# Fitting an antibody Fv to a polar surface of MraZ

Charged and polar side chains are comfortable in water, so a binder that covers them must make up for the solvation they lose. This site on MraZ, a transcriptional regulator from Bacillota, poses that problem across strands, loops and a helix, where lysines and arginines lie among acidic and neutral polar residues. All structures and binding effects described here are computed predictions rather than measurements.

Target sequence: MFFGEYRHNMDTKGRLSIPSKMRNQCGSLVYVTRGNEGCLNVYNEEGWNAYYQGLAQLSQRKKEARKFLRLVQSKTHDIEFDKTGRINIPADLRSLAGLEKECVIIGVGDHMEIWNQQKWESYYEENDADFDELSEMLEEE

Starting design: VH: QITLKESGPTLVKPTQTLTLTCTVSGFSLTDFGVHWIRQPPGKALEWLGVIYYNDKKDYNAAFMSRLTITKDNSKNQVVLTMNNMDPVDTATYYCARTSDGYLGLEYWGQGTLVTVSS VL: DIQMTQSPSSLSASVGDRVTITCKASQDIGDSLAWYQQKPGKAPKLLIYDADYLQTGVPDRFSGSGYGTDFTFTISSLQPEDIATYFCQQSDDDPWTFGQGTKLEIK

Computed backbone of the complex, before any changes:
């Protein structure tokens, strides 16, 4: 289970360290793909298989799910950890997420997300005030 | 609290083998690598090598023929072995660990002076 | 191996002075540079990582700058406790290499 928030710098070659507490829940590689709200999603093998199976099943029946699956899959990379625990994020994914030197890595249960730090801080500030309202909505139908 | 501590002999005769142990606390050797660095008296630091969290190793090519780094994850120990010691190998030997998230060496042992003389 | 050339090798300054130390890499290392402070008989202490990021707990009178091959370390207002030897270090490629050090003394 992935949780917490970690501030890490990406080097000039696009390498980003994954926090040790998250990395030790992964095998030798992760699956990195486009996330929502301008982040990247990072899955271990188990999380990726579950995500992909859900999407693939929907795409058999729904045209819009097929479109989404193509957009996701065409930009998905399996990336091995290097010997220091970093992943080399491909340029196309860095561009899609607007990643710069300063990154934030968060856990959201079954996967991790990588954000541009300024984008994450803006996202958090904009939505933090709504915490109680969001909680109450989820308890209601 | 993260700590590293070097232990072993402080005097070694020329041609003998040096064995130093780095004992770590506050982190797991399955999560972080340990670097060995030495400093001859009054001189620059020299990086000797590293054993990584995944058991891979890198050695400084200048020392590679006589240097071995091993570890025991369950004992929290990393062992440096250096063969065929010479008086020029007299130095303070450190073990160190990087920060989580960047490659700066944030945590250092206090070091142990090893003198090589007859 | 990437050679790290520090200058000056030693310097003397007064309390309150601005101190500048330079470090030059023999090849482009991007921002993969750290600065360390070492006091006599002690292990090095990390001050600056990624060329210009201040390590937690380090006073903000310390700063770093640079990219590629030319790097600068600055103490904006020298304090008595800053007497030490300062080292740069690259982590771009193996073996990791250190500058020869700059010994800083108070006049």
């Amino acid at each position: 289970m992935f949780f917490g928030e970690y501030r890490h710098n990406m080097d000039t070659k696009g390498r980003l360290s994954i926090p040790s507490k998250m990395r030790n829940q992964c095998g030798s590689l992760v699956y990195v793909t486009r996330g929502n709200e301008g982040c990247l999603n990072v899955y271990n093998e188990e999380g990726w298989n579950a995500y992909y199976q859900g999407l693939a099943q929907l795409s058999q029946r729904k045209k819009e799910a097929r479109k989404f699956l193509r957009l996701v899959q065409s930009k998905t990379h399996d990336i091995e950890f290097d010997k220091t625990g970093r992943i080399n994020i491909p340029a196309d994914l860095r561009s899609l997420a607007g990643l710069e030197k300063e990154c934030v890595i968060i856990g959201v249960g079954d996967h991790m997300e990588i954000w541009n730090q300024q984008k994450w801080e803006s996202y958090y500030e904009e939505n933090d005030a709504d915490f109680d309202e969001l909680s109450e909505m989820l308890e209601e139908e | 609290q993260i700590t590293l501590k070097e232990s072993g002999p402080t005097l070694v005769k020329p041609t003998q083998t040096l064995t130093l142990t780095c004992t770590v606390s506050g982190f797991s050797l399955t999560d972080f690598g340990v670097h060995w660095i030495r400093q001859p008296p009054g001189k620059a630091l020299e990086w000797l090598g590293v054993i990584y969290y995944n058991d891979k190793k890198d050695y400084n090519a200048a020392f590679m023929s006589r240097l071995t780094i091993t570890k025991d994850n369950s004992k929290n120990q990393v062992v440096l072995t250096m063969n065929n010691m010479d008086p020029v190998d007299t130095a303070t030997y450190y073990c160190a660990r990087t920060s989580d998230g960047y490659l700066g060496l944030e945590y250092w042992g206090q070091g142990t002076l090893v003198t090589v003389s007859s | 191996d990437i050679q790290m050339t520090q200058s000056p090798s030693s310097l003397s300054a007064s309390v309150g002075d601005r101190v500048t130390i330079t470090c030059k890499a023999s090849q482009d290392i991007g921002d993969s540079l750290a600065w360390y402070q070492q006091k006599p008989g002690k292990a090095p202490k990390l001050l600056i990582y990624d060329a210009d990021y201040l390590q937690t707990g380090v006073p903000d009178r310390f700063s770093g700058s640079g990219y590629g091959t030319d790097f600068t370390f600055t103490i904006s207002s020298l304090q008595p406790e800053d007497i030490a030897t300062y080292f740069c270090q690259q982590s771009d490629d193996d073996p990791w290499t250190f500058g020869q050090g700059t010994k800083l003394e108070i006049k």

Numbering is sequential along each chain and follows no antibody scheme. Binder residues are marked VH or VL, and all others belong to MraZ. Each step is compared with the reference, the best design up to that point.

## The VH loops and their surroundings

Step 1 makes the CDR-H3 substitutions VH Asp100Thr/Gly101His, and predicted affinity is far lower. In the reference, VH Asp100 rests against target Pro19 and Ser20, hydrogen-bonding to both the backbone and side chain of the serine. VH Gly101 just grazes His8 and Ser17. The variant cannot be placed reliably, so loss of the carboxylate and crowding by histidine are only plausible explanations.

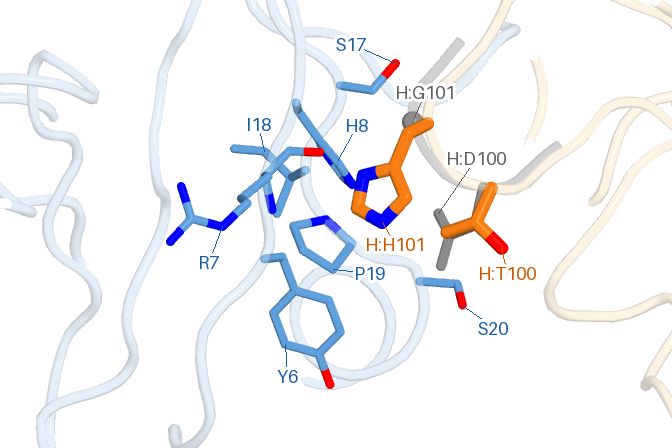
VH Asp100Thr/Gly101His is overlaid on the reference pose near target His8, Ser17, Pro19 and Ser20, with old side chains gray, new ones orange and target residues blue. Throughout, dashed lines are the polar contacts of just the one model drawn; the discussion ignores those that don't recur across predictions.

In step 2, VH Phe32His/Gly101Lys/Leu103Thr is predicted to bind far more weakly. Polar groups replace VH Phe32, which lies against Ser20, and VH Leu103, which covers Thr84, while a long cation replaces the glycine. No dependable pose emerges to show which substitution matters most.

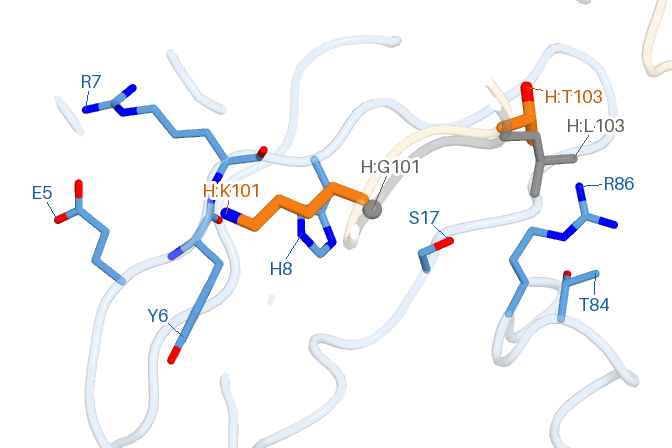
VH Leu103Thr and VH Gly101Lys are superimposed on the reference pose beside target His8, Ser17, Thr84 and Arg86.

Step 3 combines VH Gly101Ser with VL Gly30Asp/Tyr53Asp and scores far below the reference. VL Gly30 originally skims Thr12, whereas VL Tyr53 lies across Asn9, Lys101 and Glu102 and hydrogen-bonds to the glutamate. Aspartate would give up that ring surface and might repel Glu102, although the variant's placement is uncertain.

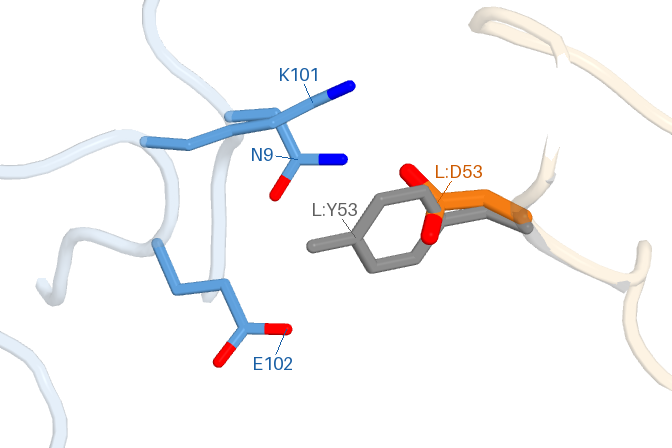
VL Tyr53Asp is overlaid on the reference pose beside target Asn9, Lys101 and Glu102.

With VH Phe32Leu alone, step 4 leaves predicted affinity essentially unchanged. This CDR-H1 position trades packing against Ser20 for a glancing contact with Arg23. Elsewhere, Lys83 gains contact with VH Lys56 and loses its salt bridge to VL Asp94. The aromatic ring appears dispensable, but the substitution is not kept at this step.

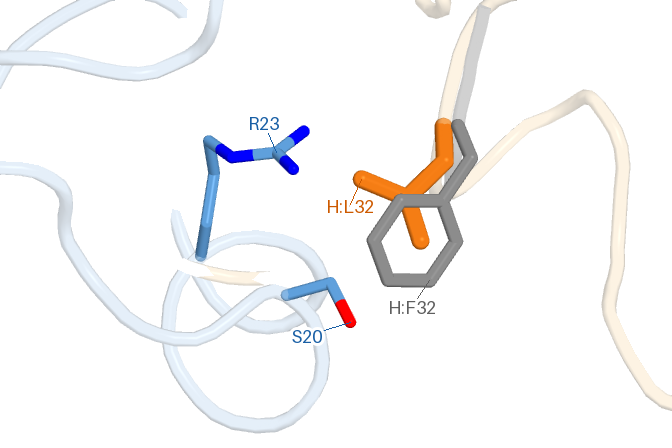
VH Phe32Leu is shown with target Ser20 and Arg23.

Step 5 introduces VH Tyr53Ser/Asp58Tyr/Asp100Asn, and predicted affinity decreases sharply. In CDR-H2 of the reference, VH Tyr53 spans Arg23, Lys83 and Gly85, and VH Asp58 forms a salt bridge with Lys83. The variant removes that ring and two negative charges, including the one at Ser20. Any of these losses could explain its lack of a well-defined pose.

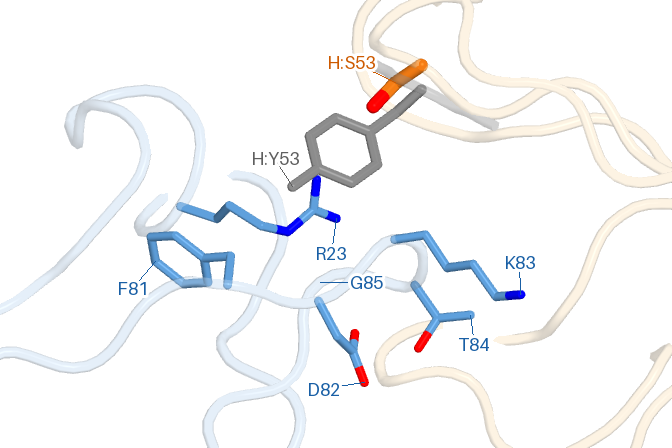
VH Tyr53Ser is laid onto the reference pose near target Arg23 and the Phe81 to Gly85 segment.

## Around target Lys101, Lys83 and Thr84

Step 6, VL Ala51Leu, is predicted to boost binding, and this design becomes the reference. The CDR-L2 alanine has no persistent target contact, and the leucine only brushes Lys101. It may shelter the lysine's hydrocarbon stem or steady its own loop, but so light a contact does not fully explain the gain.

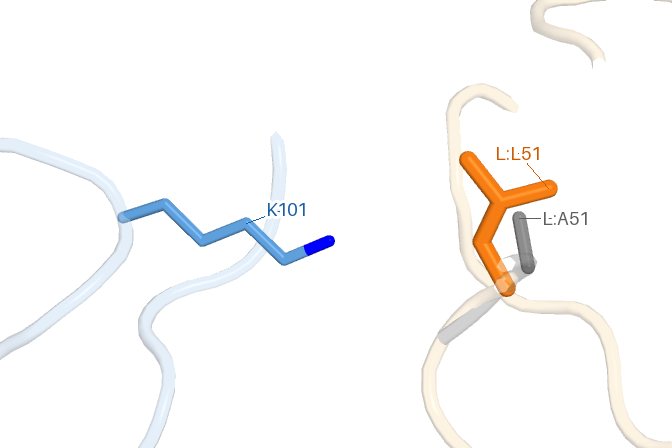
VL Ala51Leu is shown with target Lys101.

For VH Asp31Ser/Leu103Trp in step 7, predicted affinity is much lower. VH Ser31 retains the backbone hydrogen bond to Arg23 and adds a hydrogen bond to Asn24. VH Trp103 lies against Arg86, whereas the leucine covered Thr84. VH Tyr53 picks up contact with Thr84, but VH Asp100 loses its packing against Ser20. The bulky indole may disturb the seating of CDR-H3, though its effect is not isolated.

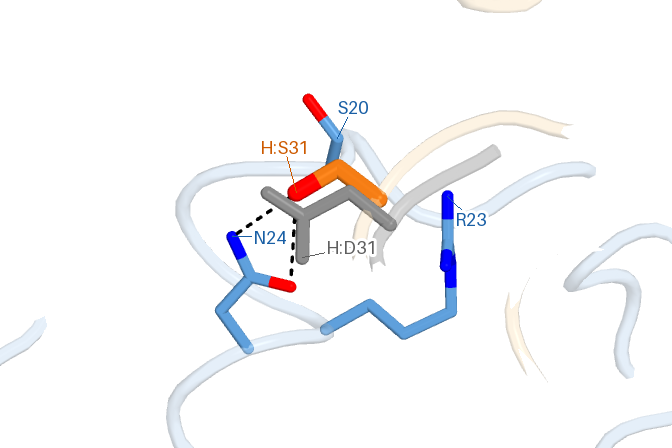
VH Asp31Ser appears with target Ser20, Arg23 and Asn24.

Step 8 joins VH Tyr52Val/Lys56Tyr to VL Leu51Gln and is predicted to diminish binding greatly. In the reference, VH Tyr52 covers Lys83 and Thr84, with VH Lys56 also alongside Lys83. Valine probably cannot match the ring's reach, and glutamine makes the position near Lys101 polar. The modelled complex is too uncertain to confirm either explanation.

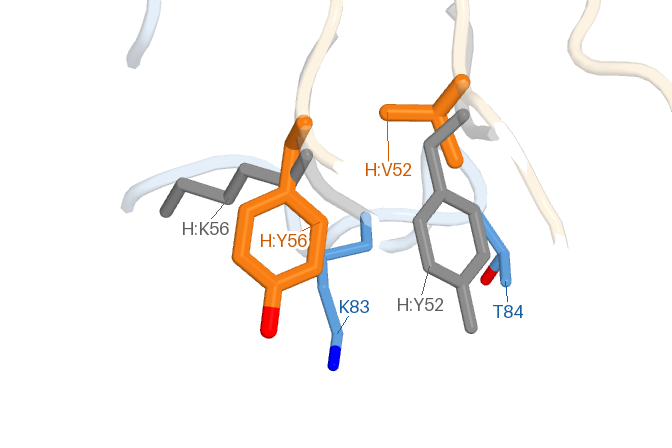
VH Tyr52Val/Lys56Tyr is superimposed on the reference pose at target Lys83 and Thr84.

## The VL loops along target Asn9 to Arg15

In step 9, VL Tyr53Asn/Asp92Ser scores far below the reference. VL Asp92, in CDR-L3, forms salt bridges with both Lys13 and Arg15 in the reference, along with a backbone hydrogen bond to Arg15. Serine cannot balance those charges, and asparagine offers less surface to Asn9, Lys101 and Glu102 than tyrosine does. The variant has no reliable placement.

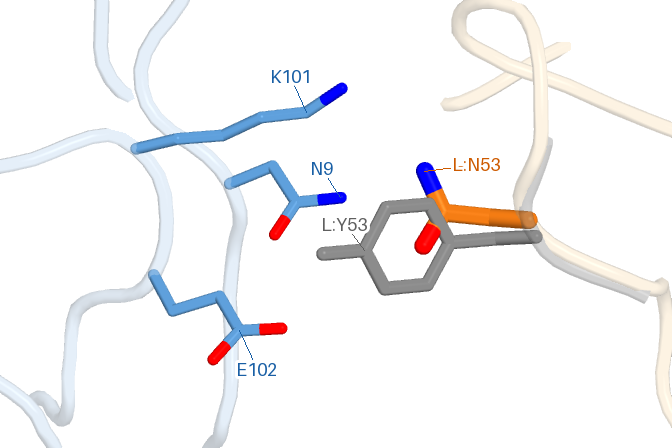
VL Tyr53Asn is overlaid on the reference pose with target Asn9, Lys101 and Glu102.

Step 10 pairs VH Gly101Ser with VL Tyr53Ser, and predicted affinity decreases. VL Ser53 hydrogen-bonds to Asn9 but loses the ring's packing and the bond to Glu102. VH Ser101 meets His8 and VL Asp31 gains contact with Thr12. However, VH Asp100 loses its hold on Pro19 and the Ser20 backbone, and VH Tyr53 loses a hydrogen bond to the Asp82 backbone. Even a small side chain at VH position 101 may displace its neighbor.

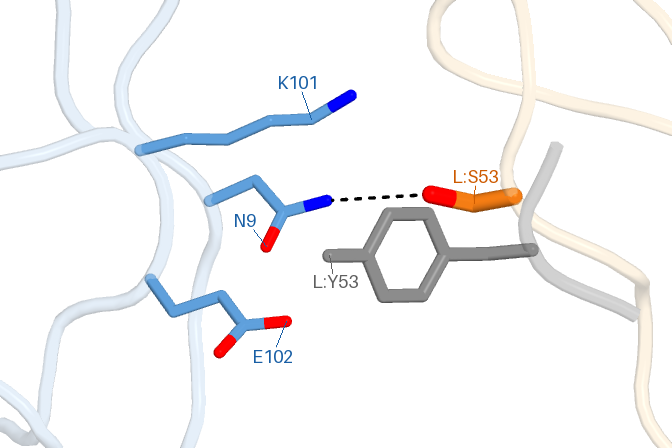
VL Tyr53Ser is shown with target Asn9, Lys101 and Glu102.

Step 11, VH Phe32Leu with VL Asp92Ser, is predicted to bind much more weakly. Neither new residue keeps a lasting contact with MraZ. Because the leucine was neutral in step 4, the lost salt bridges to Lys13 and Arg15 are the likelier cause.

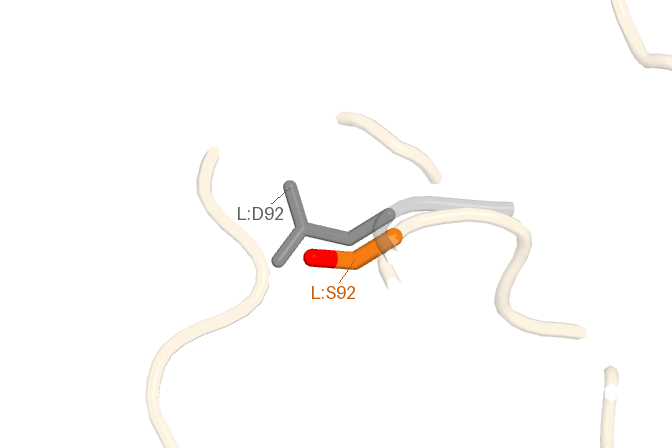
VL Asp92Ser is shown with the reference binder laid onto the new pose, where no target residue is near enough to draw.

Step 12 makes VL Asp92Ser alone, and predicted affinity is again far lower. With this one carboxylate removed, the Fv no longer takes a well-defined position on the target. The substitution is thus enough to cause a large predicted loss, probably because one acid engages two basic residues, Lys13 and Arg15.

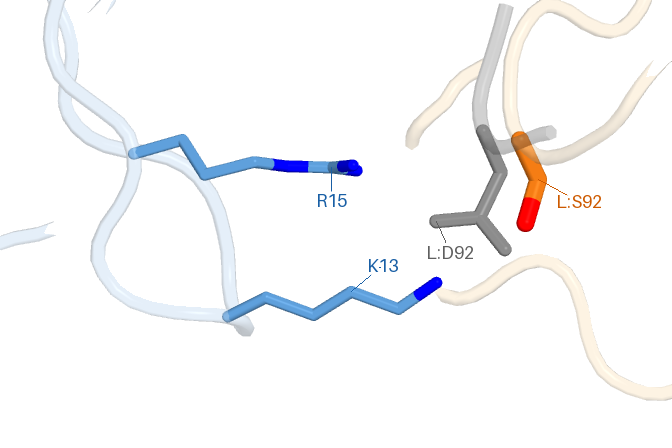
VL Asp92Ser is laid onto the reference pose beside target Lys13 and Arg15.

In step 13, VH Lys56Glu with VL Gly30Lys is predicted to diminish binding. VH Glu56 only grazes Lys83, against which the lysine packed. In CDR-L1, VL Lys30 replaces a faint contact with Thr12 by a positive charge near Lys13. Repulsion there may shift the Fv, consistent with three other losses: VH Tyr53 leaves Arg23, the framework residue VL Tyr67 leaves Thr12, and VL Asp50 loses its backbone hydrogen bond to Lys101.

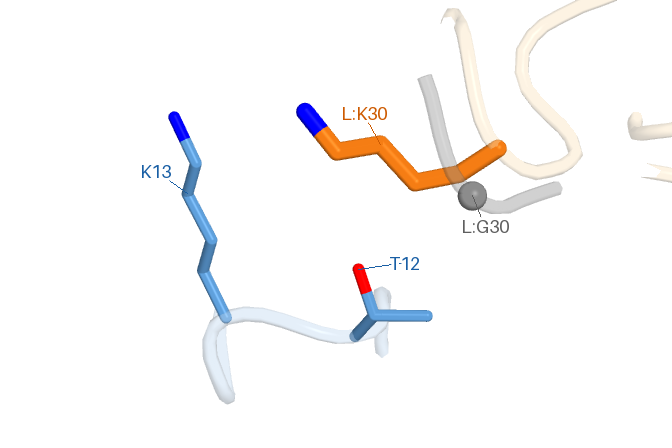
VL Gly30Lys appears beside target Thr12 and Lys13.

## The Glu102 patch and the Lys83 loop

Step 14 combines VH Phe32Leu with VL Tyr53Phe/Asp94Thr, and predicted affinity increases, so all three substitutions enter the reference. VL Phe53 keeps the packing against Asn9, Lys101 and Glu102 without the hydrogen bond, suggesting that the ring matters more than the hydroxyl. VL Thr94 gives up the salt bridge to Lys83. VH Leu32 leaves Ser20 and brushes Arg23, while VH Asp31 takes up contact with Ser20. These contacts do not readily explain the gain, and no single substitution can be credited.

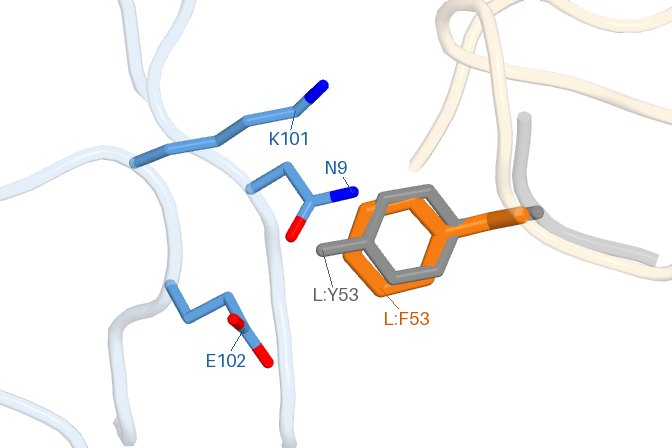
VL Tyr53Phe is shown with target Asn9, Lys101 and Glu102.

VH Lys56Tyr/Leu103Trp, in step 15, scores far below this reference. VH Tyr56 preserves contact with Lys83, VH Trp103 meets Ser17 and Arg86 in place of Thr84, and VH Tyr102 gains a hydrogen bond to the Arg7 backbone. Added contacts therefore need not mean tighter predicted binding. As in step 7, the tryptophan may be too large, though both variants carry a second substitution.

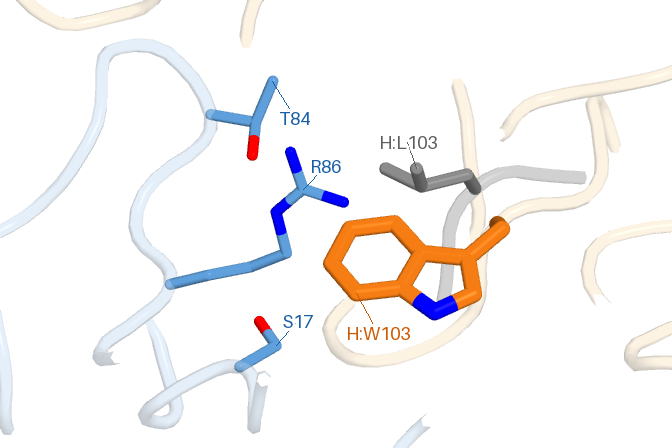
VH Leu103Trp appears among target Ser17, Thr84 and Arg86.

Step 16, VH Lys56Glu with VL Pro95Ser, is predicted to bind more tightly, and both substitutions are kept. VH Glu56 lies against Lys83 as the lysine did, replacing a like charge with an opposite one, though no salt bridge is modelled. VL position 95 has no steady target contact before or after, but serine could alter the shape of CDR-L3. VH Asn54 gains contact with Lys83, and VL Asp31 with Thr12. Charge complementarity may help, yet step 13 shows that this glutamate does not guarantee a gain.

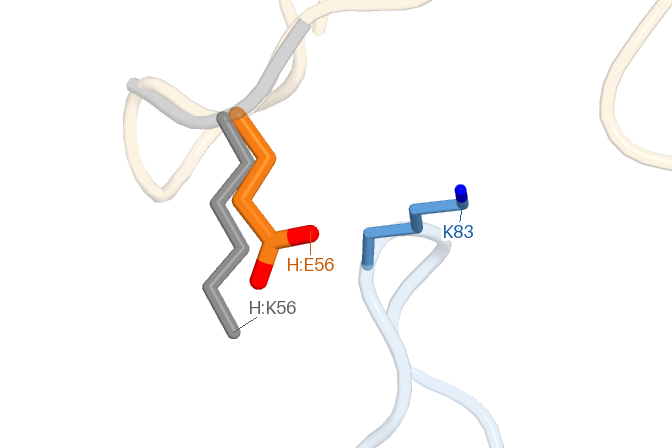
VH Lys56Glu is shown beside target Lys83.

## The whole interface

The design from step 16 is the best overall, with a confidently modelled interface and a predicted affinity far higher than at the start. It carries VH Phe32Leu/Lys56Glu and VL Ala51Leu/Tyr53Phe/Asp94Thr/Pro95Ser.

Final design: VH: QITLKESGPTLVKPTQTLTLTCTVSGFSLTDLGVHWIRQPPGKALEWLGVIYYNDEKDYNAAFMSRLTITKDNSKNQVVLTMNNMDPVDTATYYCARTSDGYLGLEYWGQGTLVTVSS VL: DIQMTQSPSSLSASVGDRVTITCKASQDIGDSLAWYQQKPGKAPKLLIYDLDFLQTGVPDRFSGSGYGTDFTFTISSLQPEDIATYFCQQSDDTSWTFGQGTKLEIK

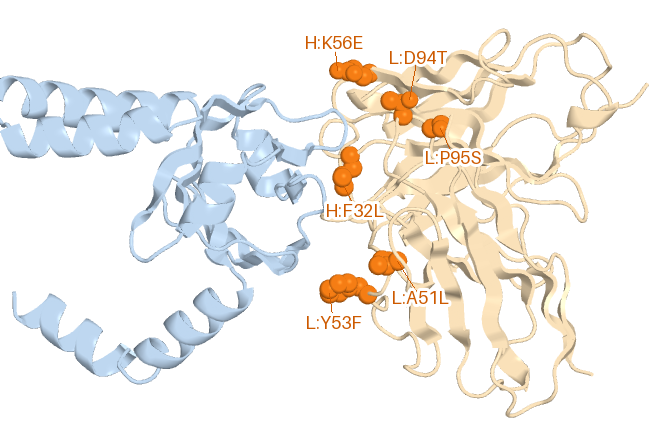
The final complex shows MraZ in pale blue and the Fv in pale orange, with side chains that differ from the start as orange spheres.

The predictions favor acids facing the basic residues of this site. The clearest case is VL Asp92, between Lys13 and Arg15. VH Asp58 pairs with Lys83, and VL Asp31 and VL Asp52 with Lys101, while VH Asp100 hydrogen-bonds to Ser20, though none of these is varied alone. Some salt bridges can be spared, as that of VL Asp94 shows.

They also favor aromatic surface at VH positions 52 and 53 around Lys83, and at VL position 53, where phenylalanine suffices. Leucine suits VL position 51 near Lys101 and appears to suit VH position 103 over Thr84. Judging from combined substitutions, the changes to avoid are small replacements for these rings, a side chain in place of VH Gly101, tryptophan at VH position 103, and positive charge beside target Lys13.